Client: Which residue stands out at this site on the Enterococcus phage tail protein?

Consultant: A tryptophan in a surface loop, whose broad ring lies against both helices of the starting minibinder. All structures and outcomes here are computed rather than measured, so real binding may differ.

Client: The target sequence is: MYIFKKGDPDYHVQLNDNFKELSDGKVSKTGNETITGIKNFTGKLQVAGNDVLTTIKTDPLWSGAWMMNAVQSVTPKKKITDCQTGWVLVFQGWDSSTSSSSNSIFHFFHIPKAHAVHFGGRGINLQISDWKGANRGIKYVYVNDTTIKGHEMNGTAPNNTVVMTRVFEY

The starting binder is: SYVEYDERTPDQRKEFDSFAKQSAEFQARFDVLYEKEKAAKSDEDKAAVQAEFKALRKEYKPADEKYSAFVKRIAQ

Predicted complex (target, then binder):
């Protein structure tokens, strides 16, 4: 781009060249454009009035090892309605010999945030099994905007083979 | 929310409330350990946190068993 100096002759030539350079280099409001390089949008980016989904950090909103019986209630660090789509509840096998979760028999349940909006925290059925699909059971949990509440049958056979260990944002 | 409160005596409801309070107290203690585990960087600190978990689980187990026995006792 030309940089003007006081007293430059025929500066209209350089001025028009500068305008052409800017016109050729601009991004149009219409038509197809290719944008290269990293662009950081510090605010929300929307498409047709809808928010664009972003990468979700893998830090859990809650960690533990609960049967989710009637005296067990979990408040994840983030409300379900503040999440992009909802919560993922993670259940893992229960090892009664160590009184802790095992690194096996994983169950992942996506709870849409729409449940909190439309169904007022009513209970949901989560189908579970242990190793090789034996001892099939149900975890029944009440999910509202802030809280996952357990049920007394979750701590009794055949429903007591797994424990909730994580809640993630999804 | 299906809670069968109309089938429980006042003494059974009081006992349930005591278990709920105990559960909340254990949950708070476990939550502290999960934060310590997240923050532990050295192998020594990680091992110390795991020893704290083991001790707390040992304390929790009989409390959980008493609750399970209560649930069985009041069930039909």
């Amino acid at each position: 781009m030309y940089i003007f100096k006081k007293g430059d002759p025929d500066y209209h030539v350089q001025l028009n060249d500068n305008f052409k350079e800017l016109s050729d280099g601009k991004v149009s409001k219409t038509g197809n454009e290719t944008i290269t390089g990293i662009k950081n949008f510090t605010g929300k980016l929307q498409v047709a009035g809808n928010d664009v989904l972003t990468t979700i950090k893998t830090d859990p909103l809650w960690s533990g090892a609960w049967m989710m019986n009637a005296v067990q209630s979990v408040t994840p660090k983030k409300k379900i309605t503040d999440c992009q789509t909802g919560w993922v509840l993670v259940f893992q096998g229960w090892d009664s010999s160590t009184s802790s979760s095992s690194n096996s028999i994983f169950h992942f349940f996506h709870i849409p945030k729409a449940h909190a909006v439309h169904f007022g925290g009513r209970g949901i059925n989560l189908q579970i099994s242990d190793w090789k699909g034996a001892n099939r059971g149900i975890k029944y949990v009440y999910v509202n905007d802030t809280t996952i509440k357990g049920h007394e049958m979750n701590g009794t056979a055949p429903n007591n083979t797994v424990v909730m260990t994580r809640v993630f944002e999804y | 929310s299906y809670v069968e409160y109309d089938e429980r005596t006042p003494d059974q409801r009081k006992e349930f409330d005591s278990f709920a309070k105990q559960s909340a107290e254990f949950q708070a203690r476990f939550d502290v350990l999960y934060e310590k585990e997240k923050a532990a960087k050295s192998d020594e600190d990680k091992a110390a946190v795991q020893a704290e978990f083991k001790a707390l689980r040992k304390e929790y187990k009989p409390a959980d068993e008493k609750y399970s026995a209560f649930v069985k006792r009041i069930a039909q």

How do they meet?

Consultant: That tryptophan is the target's W66, and its loop continues through A70, V71 and Q72. The binder's helices cover this stretch, with the target's S100, K77 and E152 around it. Each round makes swaps in the parent sequence, meaning the best binder so far.

Client: Where does the variant with R8T and K61R land relative to the parent sequence?

Consultant: Far below it, in the prediction, with no reliable bound arrangement. The binder's R8, in the opening loop, forms a salt bridge with the target's E152 that threonine cannot make. Its K61, in helix 2, only grazes the target's S96 and S99. Losing the bridge may matter, but the swaps aren't separated.

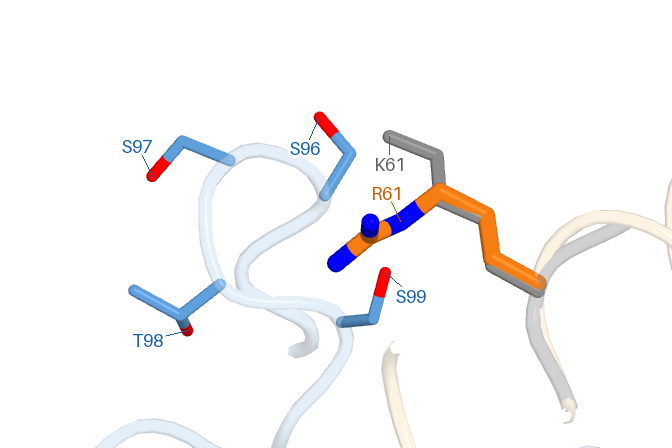
K61R laid onto the earlier pose near target S96 to S99, with the old side chain gray, the new one orange and target residues blue. In every panel, a dashed line is a polar contact in that particular model; some don't hold up in repeat predictions, and the text doesn't count them.

Client: Would F16A disrupt binding?

Consultant: Yes, severely, as modelled. The binder's F16, in helix 1, rests on the target's A70 and V71. Alanine removes the ring, probably leaving that greasy patch uncovered, and the complex no longer settles into a dependable pose.

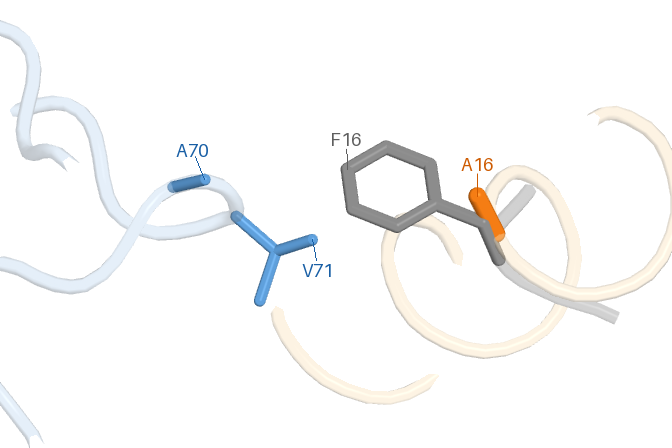
F16A with target A70 and V71.

Client: Does binding get better or worse with Y34W?

Consultant: Most likely neither, by the prediction. The binder's Y34, in helix 1, lies against the target's S63 and G64 and hydrogen bonds to the G64 backbone. Tryptophan keeps the packing without that bond, and the binder's R57 leaves the target's S100. Both losses seem tolerable here, but with no gain the parent stays.

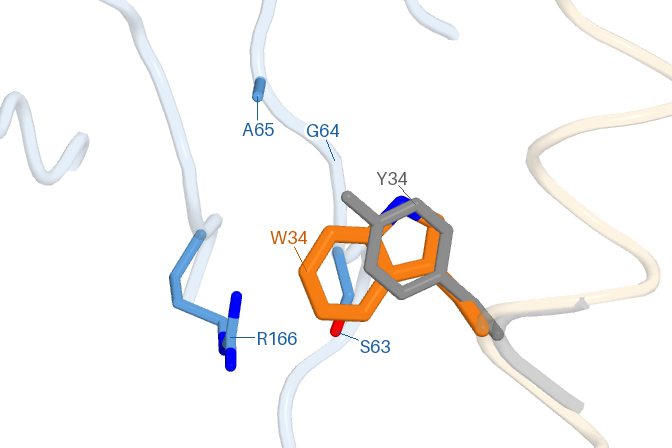
Y34W with target S63, G64, A65 and R166.

Client: Where do R13Q and D64E together land?

Consultant: Below the parent, as computed. Binder position 13, in helix 1, has no lasting target contact either way. In helix 2, the binder's D64 brushes the target's N69, while glutamate doesn't, and the pose shifts. So small a contact hardly explains the drop.

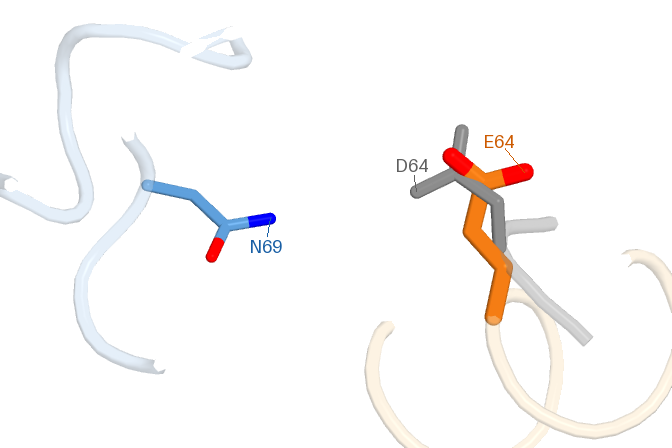
D64E with target N69.

Client: Would R57V disrupt binding?

Consultant: Yes, the predicted loss is large, and the binder's placement becomes uncertain. Its R57 reaches from helix 2 to the target's S100. Valine is short, uncharged and less suited to a helix. Since that contact also lapses with Y34W at no cost, arginine probably supplies something more, perhaps charge or helix stability.

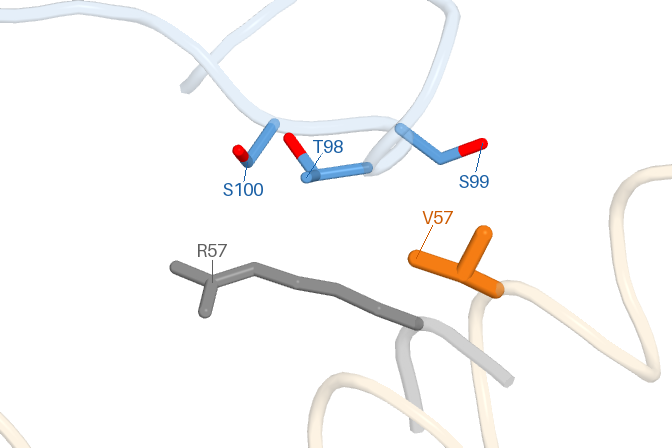
R57V with target T98, S99 and S100.

Client: Better or worse with Y2R and D64S?

Consultant: Neither is expected. The binder's Y2, in the opening loop, only skims the target's H151, as its D64 does the target's N69. Neither replacement holds a contact, which suggests those touches contribute little in this parent.

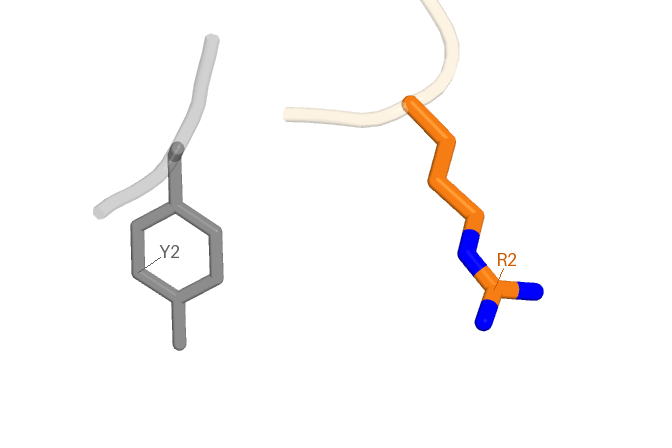
Y2R, with the old binder laid onto the new pose and no target residue near enough to draw.

Client: Where does the pair Y2L and A20F land?

Consultant: Far below the parent, with no convincing predicted complex. The binder's A20, in helix 1, sits against the target's V71, where a rigid ring may not fit. Position 2 accepts arginine, so I suspect A20F more than Y2L, though neither is tested alone.

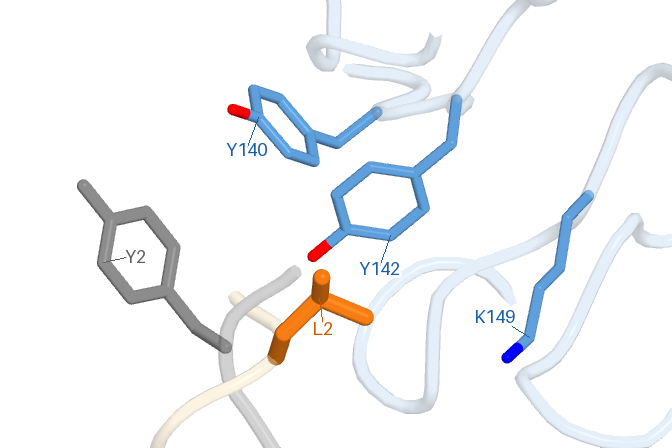
Y2L with target Y140, Y142 and K149.

Client: Would F16Y with F19Y disrupt binding?

Consultant: Yes, badly, in the model, which finds no trustworthy pose. The binder's F16 covers the target's A70 and V71, and its F19, a helical turn away, just reaches that same valine. Each swap adds a hydroxyl, which could be costly to bury on a nonpolar patch. Either could be responsible.

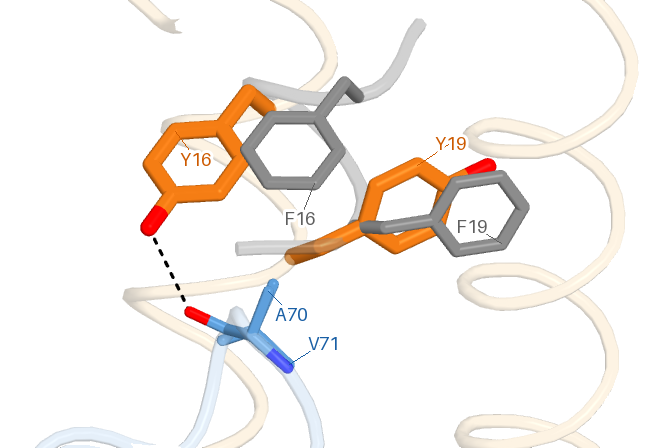
F16Y and F19Y with target A70 and V71.

Client: Does binding improve or worsen with R8G and Y34F?

Consultant: It is predicted to worsen sharply, leaving no clear binding mode. Glycine cannot bridge to the target's E152 and may loosen the binder's loop. Phenylalanine lacks the hydroxyl that bonds to the target's G64 backbone. Their shares of the damage are unknown.

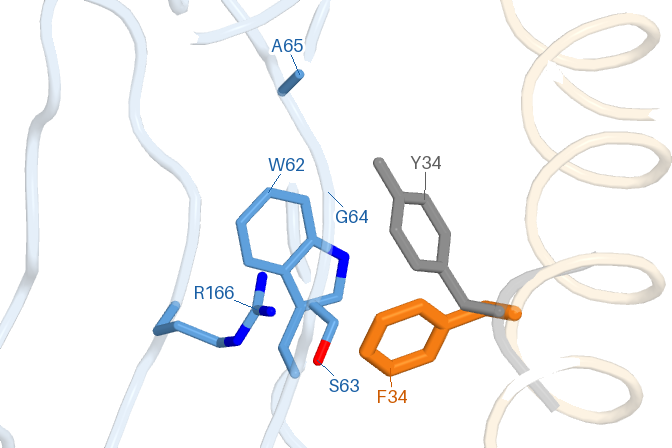
Y34F laid onto the earlier pose, with target W62 to A65 and R166.

Client: Where do R13K and Y34I land?

Consultant: Far below the parent, as modelled, again without a settled pose. R13K keeps the charge at a binder position with no regular target contact. Y34I seems the likelier cause, since a branched side chain may sit poorly against the target's S63 and G64, but the pairing leaves that open.

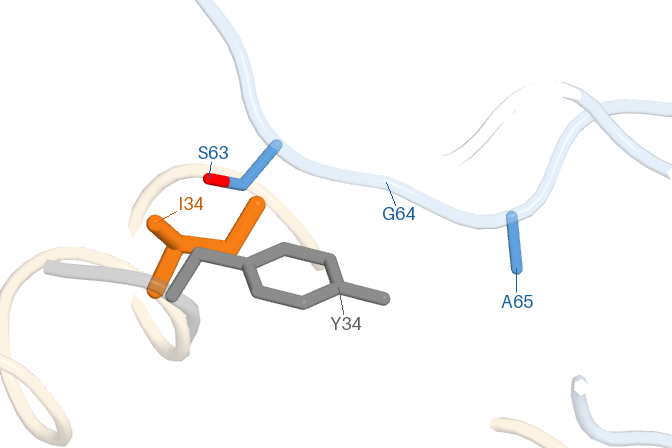
Y34I laid onto the earlier pose, with target S63, G64 and A65.

Client: Would S68R disrupt binding?

Consultant: No, it enhances predicted binding. Neither serine nor arginine at this helix 2 position stays in contact with the target, so the contacts don't explain the gain. Arginine favors helices more than serine does and might steady the binder. S68R joins the parent sequence.

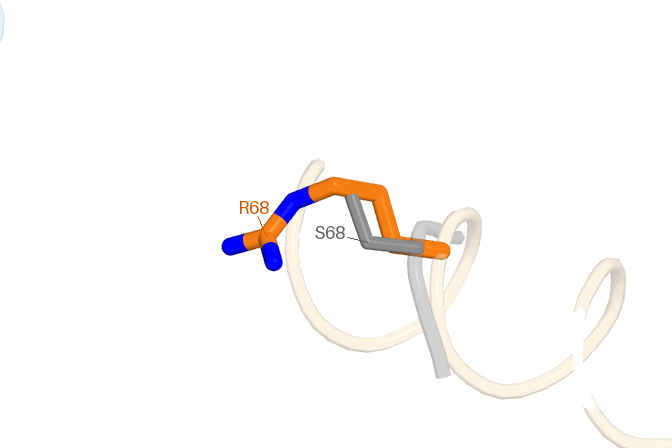
S68R, with no target residue near enough to draw.

Client: Better or worse with Y34F alone on that parent?

Consultant: Worse, according to the prediction. The ring still lies on the target's S63 and G64, but the backbone hydrogen bond goes, and the binder's Y67 loses its packing with the target's N69. Tryptophan also lacks that bond at no cost, so the bond alone is unlikely to be the explanation.

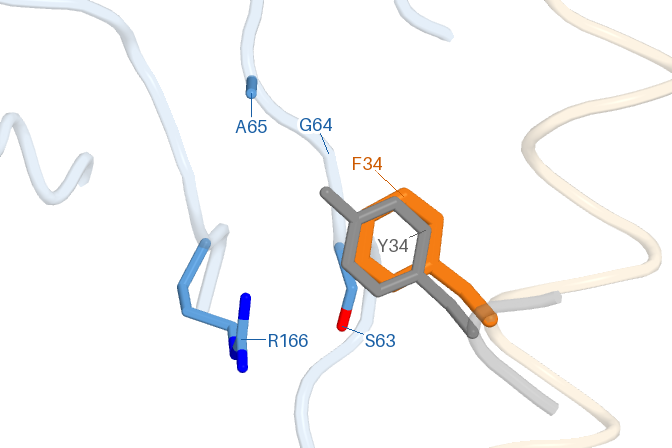
Y34F with target S63, G64, A65 and R166.

Client: Where does A20K land?

Consultant: On par, as computed, so the parent keeps its alanine. Lysine also packs against the target's V71, presumably through its flexible carbon chain, with the charged tip free to face water. The position evidently has room for some larger side chains.

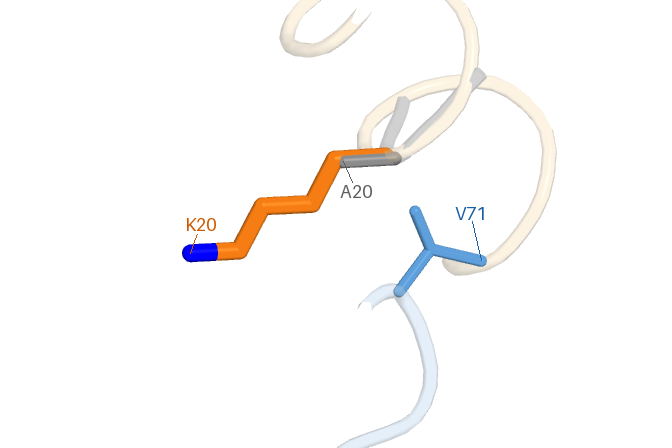
A20K with target V71.

Client: Would R8M with S23V disrupt binding?

Consultant: No, modelled binding improves, and both swaps carry forward. In this parent the binder's R8 already has no stable target contact, and methionine makes none. In helix 1, the binder's S23 touches the target's V71 and hydrogen bonds to its backbone. Valine gives up that bond but nestles among the target's W66, V71 and Q72.

Elsewhere, the binder's Y2 gains packing with the target's H151 and E152 and a hydrogen bond to H151. The binder's Q27 loses its bond to the target's S73 backbone, and its Y67 slips off the target's N69. Broader nonpolar contact at position 23 is a plausible reason for the gain, though neither swap is isolated.

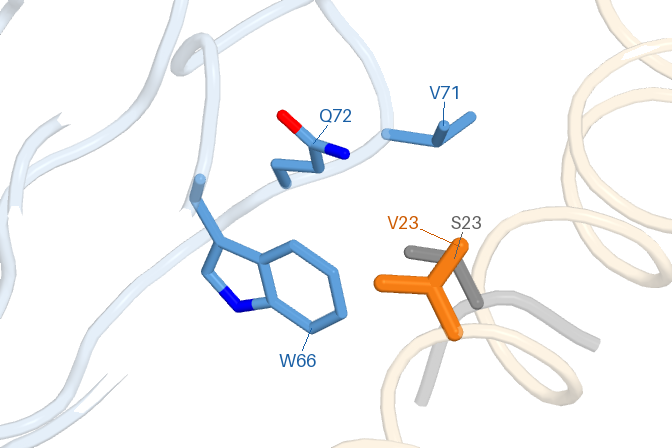
S23V with target W66, V71 and Q72.

Client: Is binding better or worse with D31I and Y67H?

Consultant: Much worse is the expectation, with no dependable docking. The binder's D31, in helix 1, is only lightly in touch with the target's S63. Its Y67, in helix 2, now packs against the target's V71 and E152 and hydrogen bonds to that glutamate. Histidine may be too short to do both jobs, although losing the charge at position 31 could also contribute.

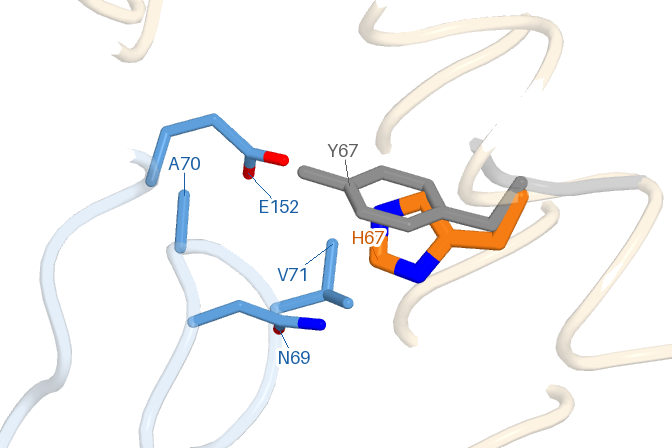
Y67H laid onto the earlier pose, with target N69, A70, V71 and E152.

Client: Where does F16Y with Y67W land?

Consultant: Far below the parent, and the predicted pose is unreliable. Both binder positions border the target's V71. Position 16 again gains a hydroxyl by a nonpolar patch, while position 67 trades the hydroxyl suited to the target's E152 for a bulkier ring. Either change could spoil the fit.

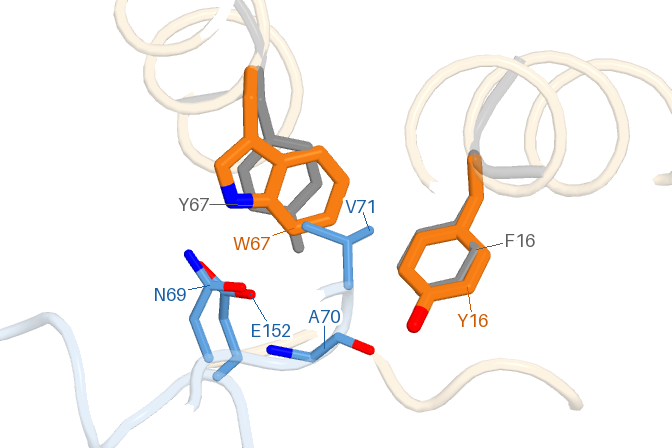
Y67W and F16Y laid onto the earlier pose, with target N69, A70, V71 and E152.

Client: Would A20K with Y34G disrupt binding?

Consultant: No, predicted binding is enhanced, and both are kept. Lysine again rests on the target's V71. Glycine gives up the tyrosine's packing and its bond to the target's G64, only brushing S63. Meanwhile the binder's F26 gains contact with the target's W66, its F30 with G64, and its Q27 hydrogen bonds to W62. The binder's Q27 stops packing on the target's W66, and its Y60 loses a bond to the target's Q72.

A20K alone is neutral on an earlier parent, which points toward Y34G. Removing the side chain may let helix 1 settle differently, in a way that merely replacing it doesn't.

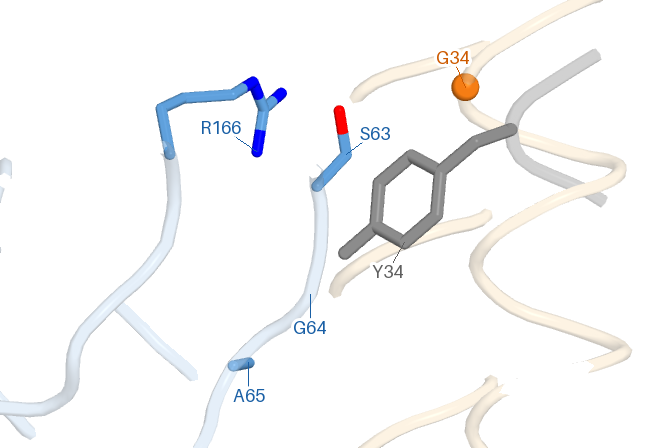
Y34G with target S63, G64, A65 and R166.

Client: Which design is best overall?

Consultant: That one, carrying R8M, A20K, S23V, Y34G and S68R. It is predicted to bind far better than the start, with a confidently modelled interface. Its sequence is: SYVEYDEMTPDQRKEFDSFKKQVAEFQARFDVLGEKEKAAKSDEDKAAVQAEFKALRKEYKPADEKYRAFVKRIAQ

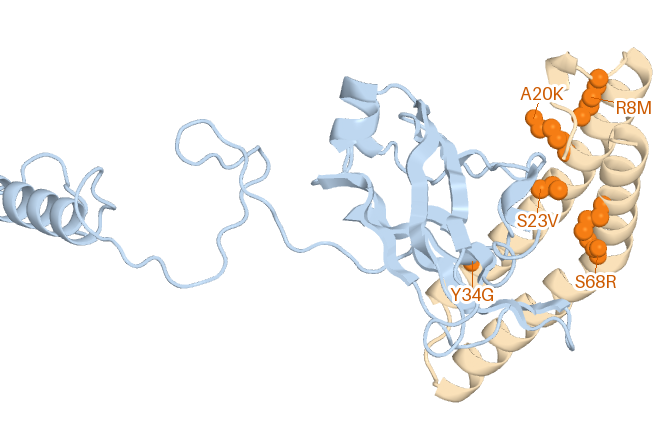
The whole final complex, with the target pale blue, the binder pale orange and side chains that differ from the start as orange spheres.

Client: What does this target want from a binder?

Consultant: The predictions favor nonpolar cover over the target's loop from G64 to V71. The binder's V23, F26, F30 and Y60 surround the target's W66, while its F16 covers A70 and V71. Position 20 accepts alanine or flexible lysine, and glycine at 34 is favored in the final setting.

Polar groups complete the modelled interface. The binder's Q27 bonds to the target's W62 and W66, its R57 to the A65 backbone, its Y67 to E152 and its Y2 to H151. The binder's E35, E37 and K38 pair with the target's K77, R166 and D59, respectively. Arginine at binder position 68 is favored without a direct contact.

The clearest predicted penalties come from shrinking the binder's F16, putting valine at 57 or putting phenylalanine at 34. On the weaker evidence of paired swaps, the predictions also disfavor tyrosine at 16, phenylalanine at 20, isoleucine at 34 and replacing the binder's Y67.